Interviewer: The target is the putative pre-16S rRNA nuclease from Chromohalobacter salexigens.

Its sequence: MAEAGQRLVLAFDFGTRRIGVAVGNEMLGSATALAPLPARDGIPDWQQIAALLEEWQPDLLVVGLPLNMDGTESDMSRRARKFGNRLHGRFGKPVEVFDERGSTRAAKRIARDAGHRGNYRDDGVDGIAAQLILESFFADDTFLQRMP

The starting minibinder: MLTEEEEKEEALRALMKLYPLLMKRFKYVMKRLKNWDKLSEEGREITISNLIKVLRDFKEFFKMFEEVLQ

Co-folded model of the target and the binder:
């Protein structure tokens, strides 16, 4: 049973070729990057996601939302939102989107640039974006005060 | 509203749920440490940062556990 501050959360950094994944617990406010999921044109292997949900049994799923800086939807933010809707529809888990503007966006750009070196990828670097999304989500004062 | 005993039971359940998460995170970081020579410089920095985070999380976990058991 999940109560305030006790939820186990999976976060996703949506991408068309790879989807970053991180897991964390609200009680500690910290996250660990997991292996990214492969995707084809933004479509993941849904069985791999089902396996993640079976393994971690999260109480909440979070999807990063890469809005334009003026707050309007970008093409990638529309795709990320659709991905979140599909997660909810397929698995019945609560899903929230998290606005990536501000420090999360800058940190993701730095992490992506550092990891962009051919086919070999350091899994830690790919997962940092999802980790940053989740840790930012935990730090959001409005989220902490949204308790039912 | 929960009683004091119900709050302790809820806290214990939360800590028991947290334990396998921390162990999985630790194992992931240790696997990267075992493969240190294959990591990029950025990967090494991130691995050390993740190790420090996991160790701090275990320290906080044990502190929470002790507080609940008192």
């Amino acid at each position: 049973m999940a109560e305030a501050g006790q939820r186990l959360v999976l976060a996703f950094d949506f991408g068309t070729r790879r989807i970053g994944v991180a897991v964390g617990n609200e009680m500690l406010g910290s996250a660990t990057a997991l292996a990214p999921l492969p995707a084809r044109d933004g479509i993941p292997d849904w069985q791999q996601i089902a396996a993640l949900l079976e393994e971690w049994q999260p109480d909440l799923l979070v999807v990063g939302l890469p809005l334009n800086m003026d707050g309007t939807e970008s093409d990638m933010s529309r795709r990320a939102r659709k991905f979140g809707n599909r997660l909810h529809g397929r698995f019945g888990k609560p899903v929230e989107v998290f606005d990536e503007r501000g420090s999360t966006r800058a940190a993701k750009r730095i992490a992506r640039d550092a990891g962009h070196r051919g086919n070999y990828r350091d899994d830690g670097v790919d997962g940092i974006a999802a980790q940053l999304i989740l840790e930012s989500f935990f730090a959001d004062d409005t989220f902490l005060q949204r308790m039912p | 509203m929960l009683t004091e005993e119900e709050e302790k039971e809820e806290a214990l359940r939360a800590l028991m749920k947290l334990y396998p998460l921390l162990m999985k995170r630790f194992k992931y970081v240790m696997k990267r440490l075992k493969n240190w020579d294959k990591l990029s410089e950025e990967g090494r920095e991130i691995t050390i940062s993740n190790l420090i985070k996991v160790l701090r999380d275990f320290k906080e976990f044990f502190k929470m556990f002790e507080e609940v058991l008192q």

Designer: All structures and effects on binding here are computational predictions, not measurements.

Interviewer: Is this binder improved by L18R with L39N?

Designer: It appears not; predicted binding worsens, so the start remains our template, the best design so far. Binder L18, on helix 1, rests against target N25 and L28, while loop residue L39 only grazes target D122. The variant has no reliable pose. A charge in place of a packed leucine is the likelier culprit, but the mutations come together.

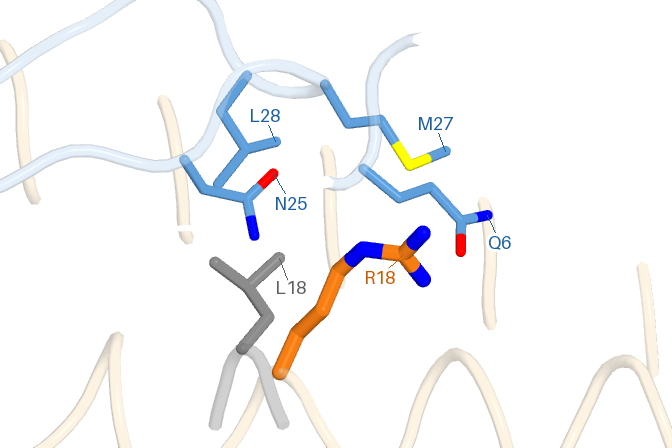
L18R near target N25, M27 and L28, with the old side chain gray, the new one orange and target residues blue. Here and below, any dashes link polar atoms that lie close in one sampled model; the text goes by what most predictions agree on, which may be fewer bonds.

Interviewer: Does R25F make a better or a worse binder?

Designer: A worse one, by prediction, so arginine stays. From helix 1 it hydrogen-bonds to target S30 and T32. A phenyl ring cannot make those bonds, which may be why the variant cannot be placed with confidence.

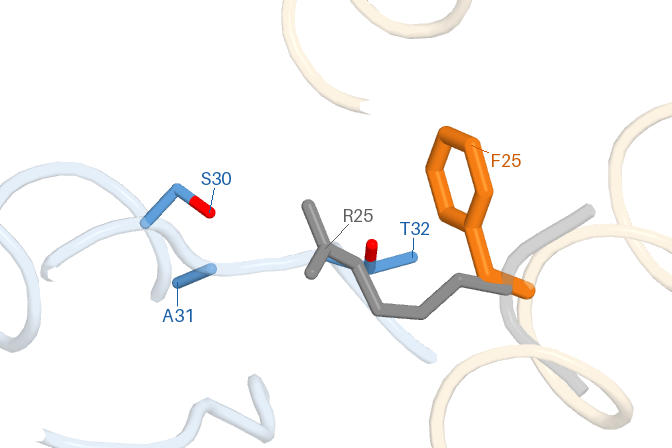
R25F overlaid on the template's pose, with target S30, A31 and T32.

Interviewer: What consequence do E10N and K24H have for binding?

Designer: Essentially none is predicted, and the template stands. On helix 1, E10N removes a negative charge near target E3, leaving no steady contact. Binder K24 hydrogen-bonds to the backbone of target E55 and leans on W56. Histidine still engages both, plausibly doing a similar job.

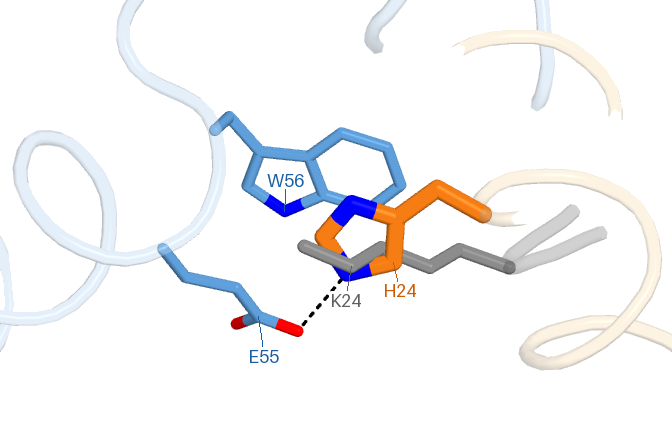
K24H beside target E55 and W56.

Interviewer: Is the binder improved by L21F with R25Q?

Designer: It appears so in the prediction, and this becomes the template. On helix 1, L21 meets only target L8, whereas phenylalanine also covers V23, G24, N25, L28 and W56. Binder Q25 keeps a hydrogen bond to target T32 and touches W56, but loses the bond to S30. The ring's broader packing may outweigh that loss, though neither mutation is tried alone.

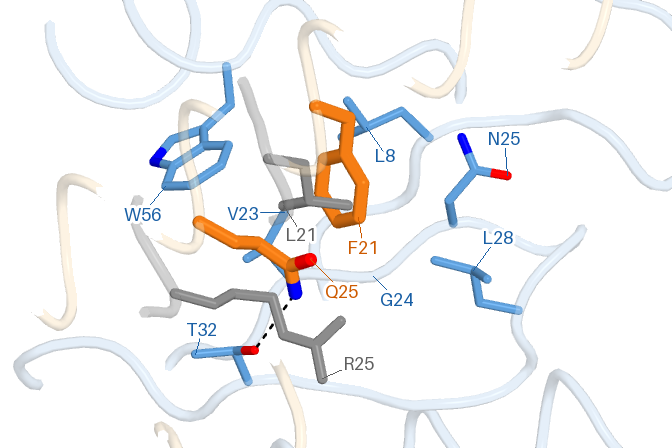
L21F and R25Q among target L8, V23, N25, T32 and W56.

Interviewer: Would I46L give a better or a worse binder?

Designer: Neither; predicted binding stays comparable, and we keep isoleucine. This helix 2 residue lies against target V125 and I128, and leucine against G124 and I128. Other contacts come and go, but either hydrophobic shape seems to serve.

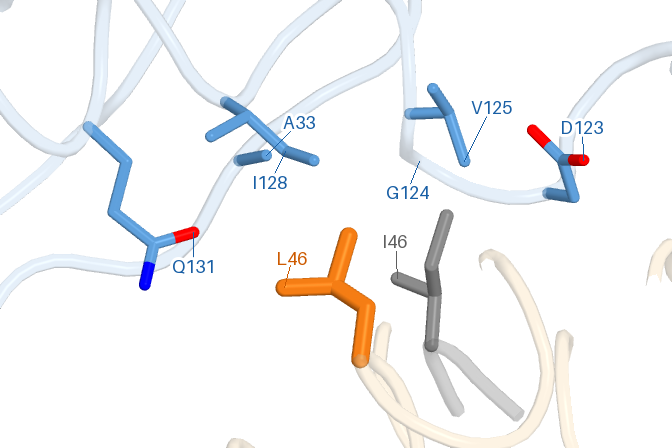
I46L near target G124, V125 and I128.

Interviewer: What does K34D do to binding?

Designer: Computed binding is about the same, so the template holds. Neither side chain at this helix 1 position has a lasting contact with the target, which probably makes the charge reversal harmless.

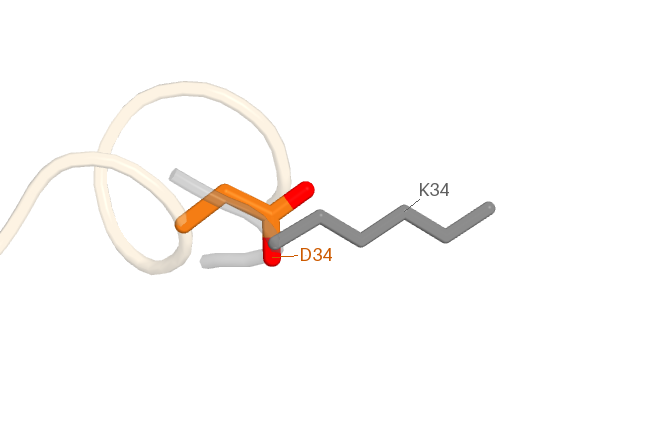
K34D, with no target residue close enough to draw.

Interviewer: Do L18N and L22F improve the binder?

Designer: It appears not; predicted binding is far worse, and both are dropped. In the template, L18 nestles against target N25, M27 and L28, while L22, a turn along, brushes target L28. No dependable pose emerges. Polar asparagine may suit that largely greasy patch poorly, and the larger ring could also interfere.

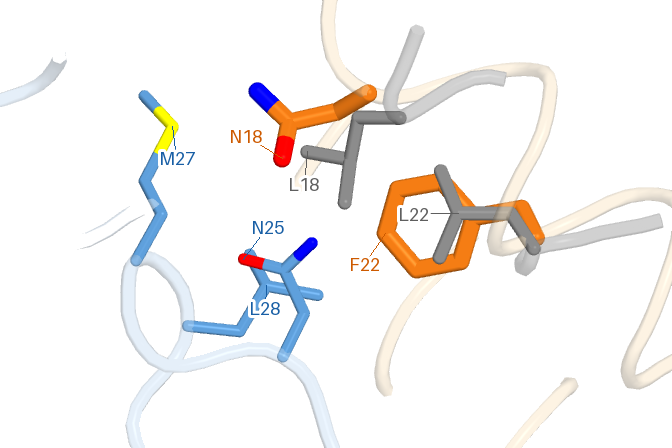
L18N and L22F beside target N25, M27 and L28.

Interviewer: Is the binder better or worse with L18F and N50V?

Designer: Far worse by prediction, with no trustworthy pose, so we keep the template. Binder N50, on helix 2, touches target T32 and hydrogen-bonds to the backbone of A33. Valine's side chain cannot make that bond, and phenylalanine may crowd the space binder L18 fills. Either could be responsible.

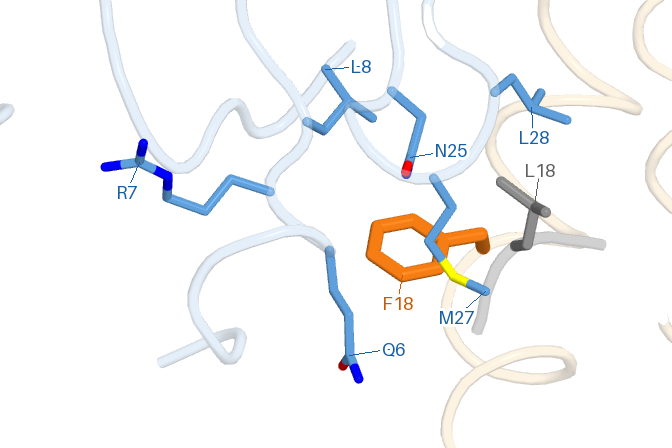
L18F overlaid on the template's pose, with target L8, N25, M27 and L28.

Interviewer: What consequence do Y28W and S40F have?

Designer: Modelled binding becomes much weaker, and neither is kept. Binder Y28, on helix 1, lies against target L34 and hydrogen-bonds to the backbone of A35, while loop residue S40 has no steady partner. The variant's placement is uncertain. I suspect tryptophan's bulk and missing hydroxyl, but cannot exclude S40F.

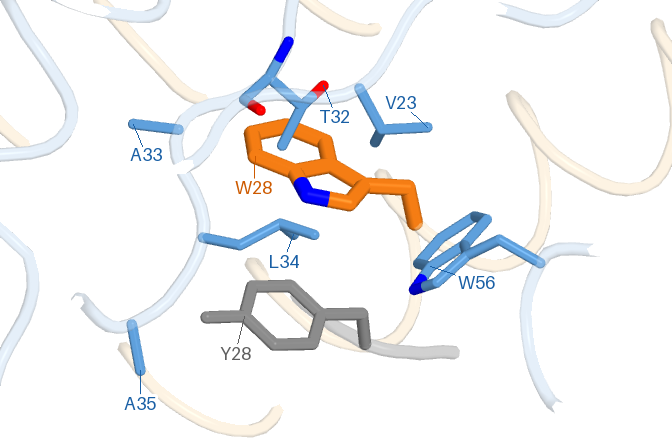
Y28W overlaid on the template's pose, with target L34, A35 and W56.

Interviewer: Is the binder improved by F21D with Q25R?

Designer: It appears so; predicted binding strengthens, giving a new template. Binder D21 gives up the ring's broad packing, but still touches target L8 and hydrogen-bonds to N25. The restored R25 bonds to target S30 and T32 while lying against V23 and W56. This variant differs from the start only by L21D, so aspartate is favored over leucine there, perhaps for its added hydrogen bond.

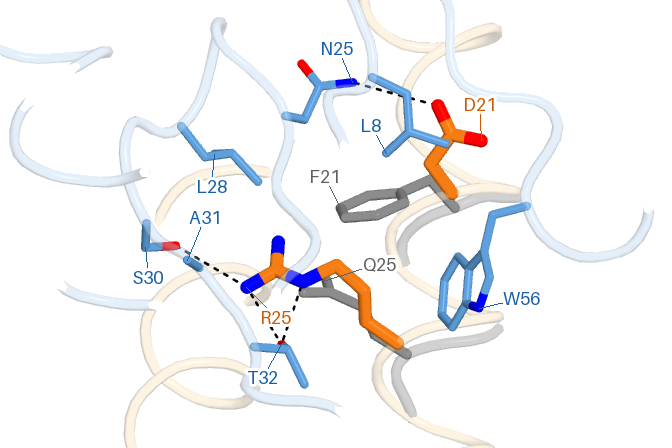
F21D and Q25R with target L8, N25, S30, T32 and W56.

Interviewer: Does Y28L make it better or worse?

Designer: Neither; it is computed to be comparable, and tyrosine stays. Leucine keeps contact with target L34 but loses the bond to A35. The pose shifts, and binder R32 gains hydrogen bonds to the backbone of target A33 and D122, which may compensate. So the hydroxyl seems dispensable, and bulk becomes the stronger suspicion for tryptophan.

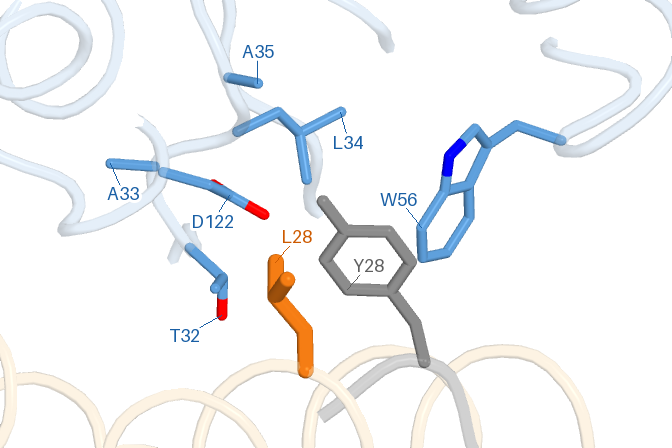
Y28L near target A33, L34, A35 and D122.

Interviewer: What happens to binding with L15Y, S40D and K53Q?

Designer: It is predicted to strengthen, and all three enter the template. On helix 2, K53Q trades a salt bridge with target E135 for packing against S30. On helix 1, L15Y loses a faint touch on target M27, and loop position 40 has no steady contact either way. The binder shifts, pairing its K17 with target D59 and bringing its Y28 against target T32 and its I46 against target G127, while some other contacts lapse. No single mutation can take the credit.

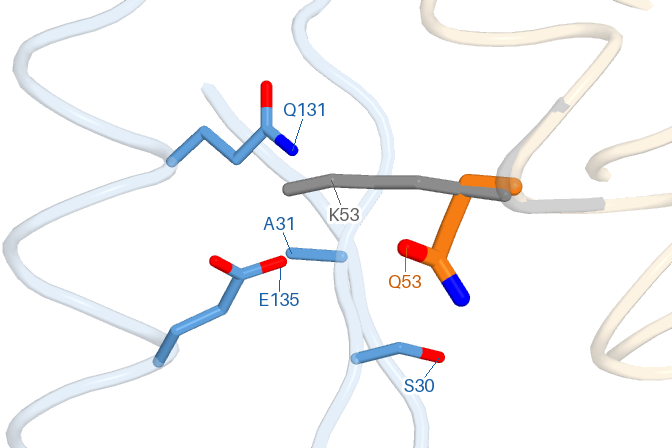
K53Q with target S30, Q131 and E135.

Interviewer: Do R25H and E42T improve it?

Designer: It appears not; predicted binding falls sharply, and both are discarded. Histidine retains target V23, T32 and W56, but loses arginine's hydrogen bonds to N25 and S30 and its packing on A31, and the pose moves. Binder E42, on helix 2, only skims target G124 and G127, and threonine makes no steady contact. Histidine's shorter reach is therefore the likelier cause.

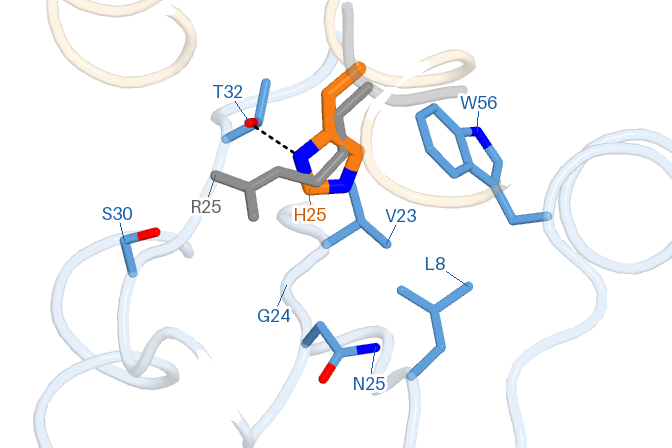
R25H among target V23, N25, S30, T32 and W56.

Interviewer: Does the reversal Y15L give a better or a worse binder?

Designer: A better one, by prediction, and it becomes the template. Leucine settles against target M27, a good hydrophobic match, where tyrosine has no stable contact. Binder D21 regains its bond to target N25, although the salt bridge to target D59 goes. This suggests that the earlier gain comes from S40D, K53Q or both.

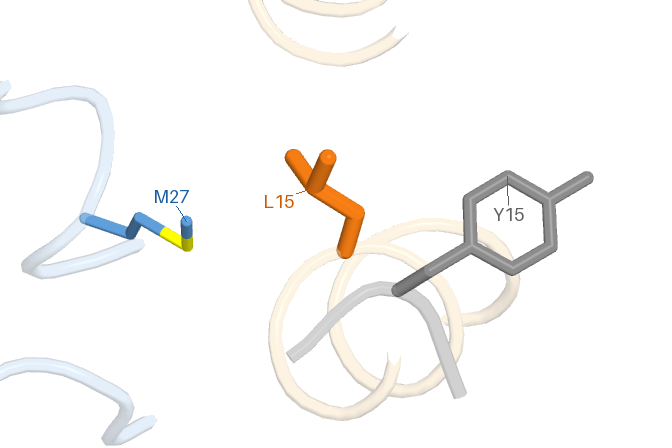
Y15L beside target M27.

Interviewer: What consequence do V54L and D57L have?

Designer: Binding is expected to be far weaker, so the template stays. Both sit on helix 2, where V54 hardly reaches target T32, while D57 rests on target L28 and hydrogen-bonds to S30. The variant finds no convincing pose. Losing that bond is a plausible reason, though added bulk at 54 could contribute.

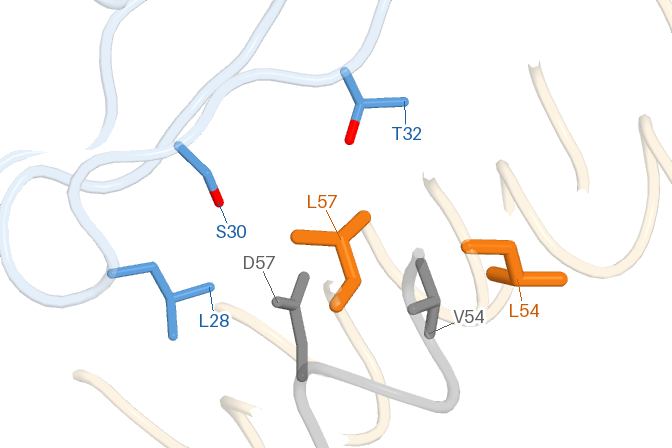
V54L and D57L near target L28, S30 and T32.

Interviewer: Is the binder improved by K24R, D40S and L55I?

Designer: It appears not; computed binding is much worse, and none is kept. Arginine at 24 still meets target W56 but loses lysine's bond to the E55 backbone, and binder R25 loses its bond to target N25. Binder S40 gains a bond to target D123, while position 55, on helix 2, has no steady contact either way. The lost bonds may matter, but the three effects cannot be separated.

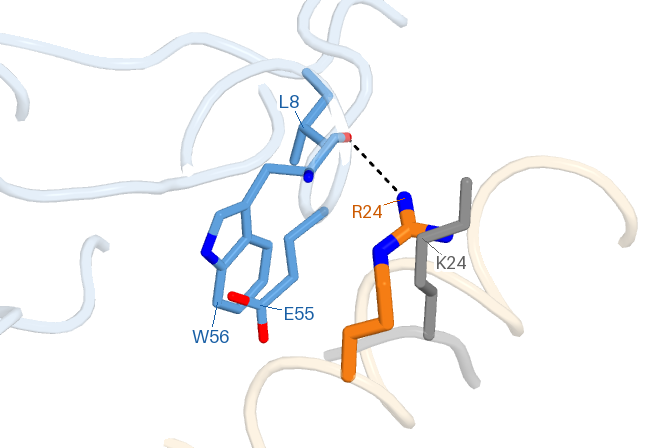
K24R with target L8, E55 and W56.

Interviewer: Would D21H with N50L make it better or worse?

Designer: Far worse in the prediction, so both are left out. Histidine preserves aspartate's contacts with target L8 and N25. Leucine at 50 loses the bond to the backbone of target A33 and only grazes T32, A33 and Q131. That points toward N50L and echoes the N50V variant, though neither isolates the position.

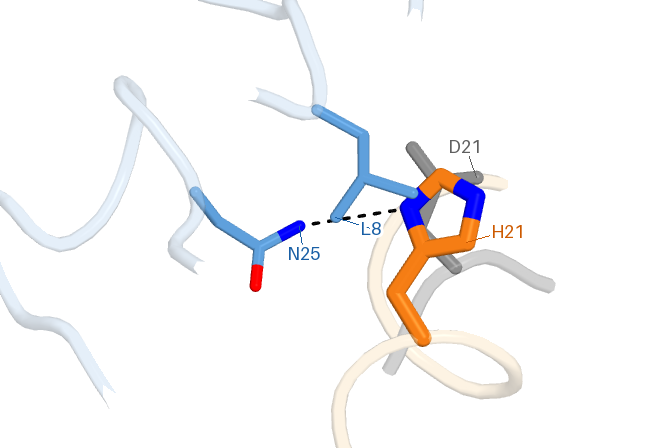
D21H beside target L8 and N25.

Interviewer: What does K17R do to binding?

Designer: Predicted binding is essentially unchanged, and lysine stays. From helix 1, it brushes target A2, E3 and Q6, while arginine forms a hydrogen bond to Q6. A bond to this loop near the target's N-terminus may simply be worth little.

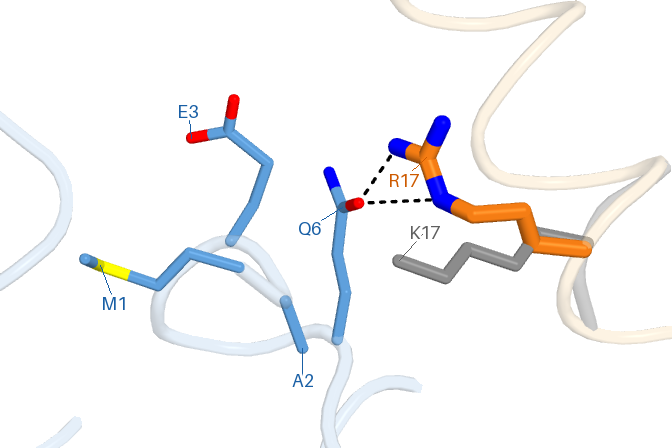
K17R near target A2, E3 and Q6.

Interviewer: Which design is best overall?

Designer: The template that follows Y15L, predicted to bind far better than the start, with a confidently modelled interface. It carries L21D, S40D and K53Q.

Its sequence: MLTEEEEKEEALRALMKLYPDLMKRFKYVMKRLKNWDKLDEEGREITISNLIQVLRDFKEFFKMFEEVLQ

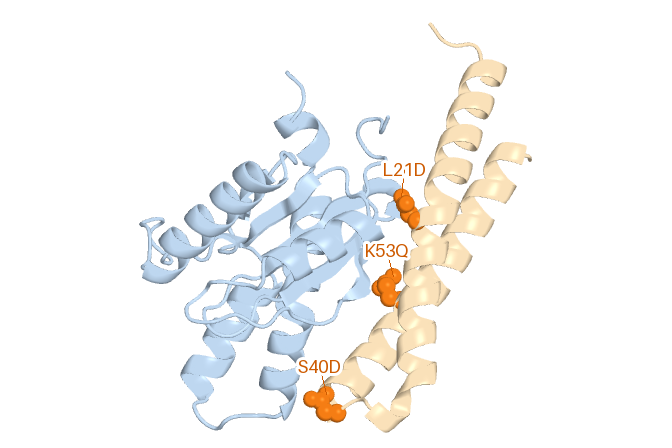
The whole final complex, with the target pale blue, the binder pale orange and side chains that differ from the start as orange spheres.

Interviewer: What does this target want from a binder?

Designer: The predictions favor moderately sized hydrophobic residues beside a network of hydrogen bonds. On helix 1, leucines at 15, 18 and 22 cover target M27 and L28. Arginine at 25 reaches target N25, S30 and T32, supported by aspartate at 21, and lysine at 24 meets target E55 and W56. Tyrosine or leucine at 28 serves against target L34.

On helix 2, they favor isoleucine or leucine at 46 against target I128, asparagine at 50 for the backbone of target A33, and aspartate at 57 for target S30. Glutamine at 53 and aspartate at loop position 40 are supported only as a pair.

They argue against phenylalanine at 25 and tyrosine at 15. With less certainty, because the mutations come in combinations, they also discourage replacing binder L18, putting arginine at 24, histidine at 25 or tryptophan at 28, and trading the polar side chains at 50 and 57 for hydrophobic ones.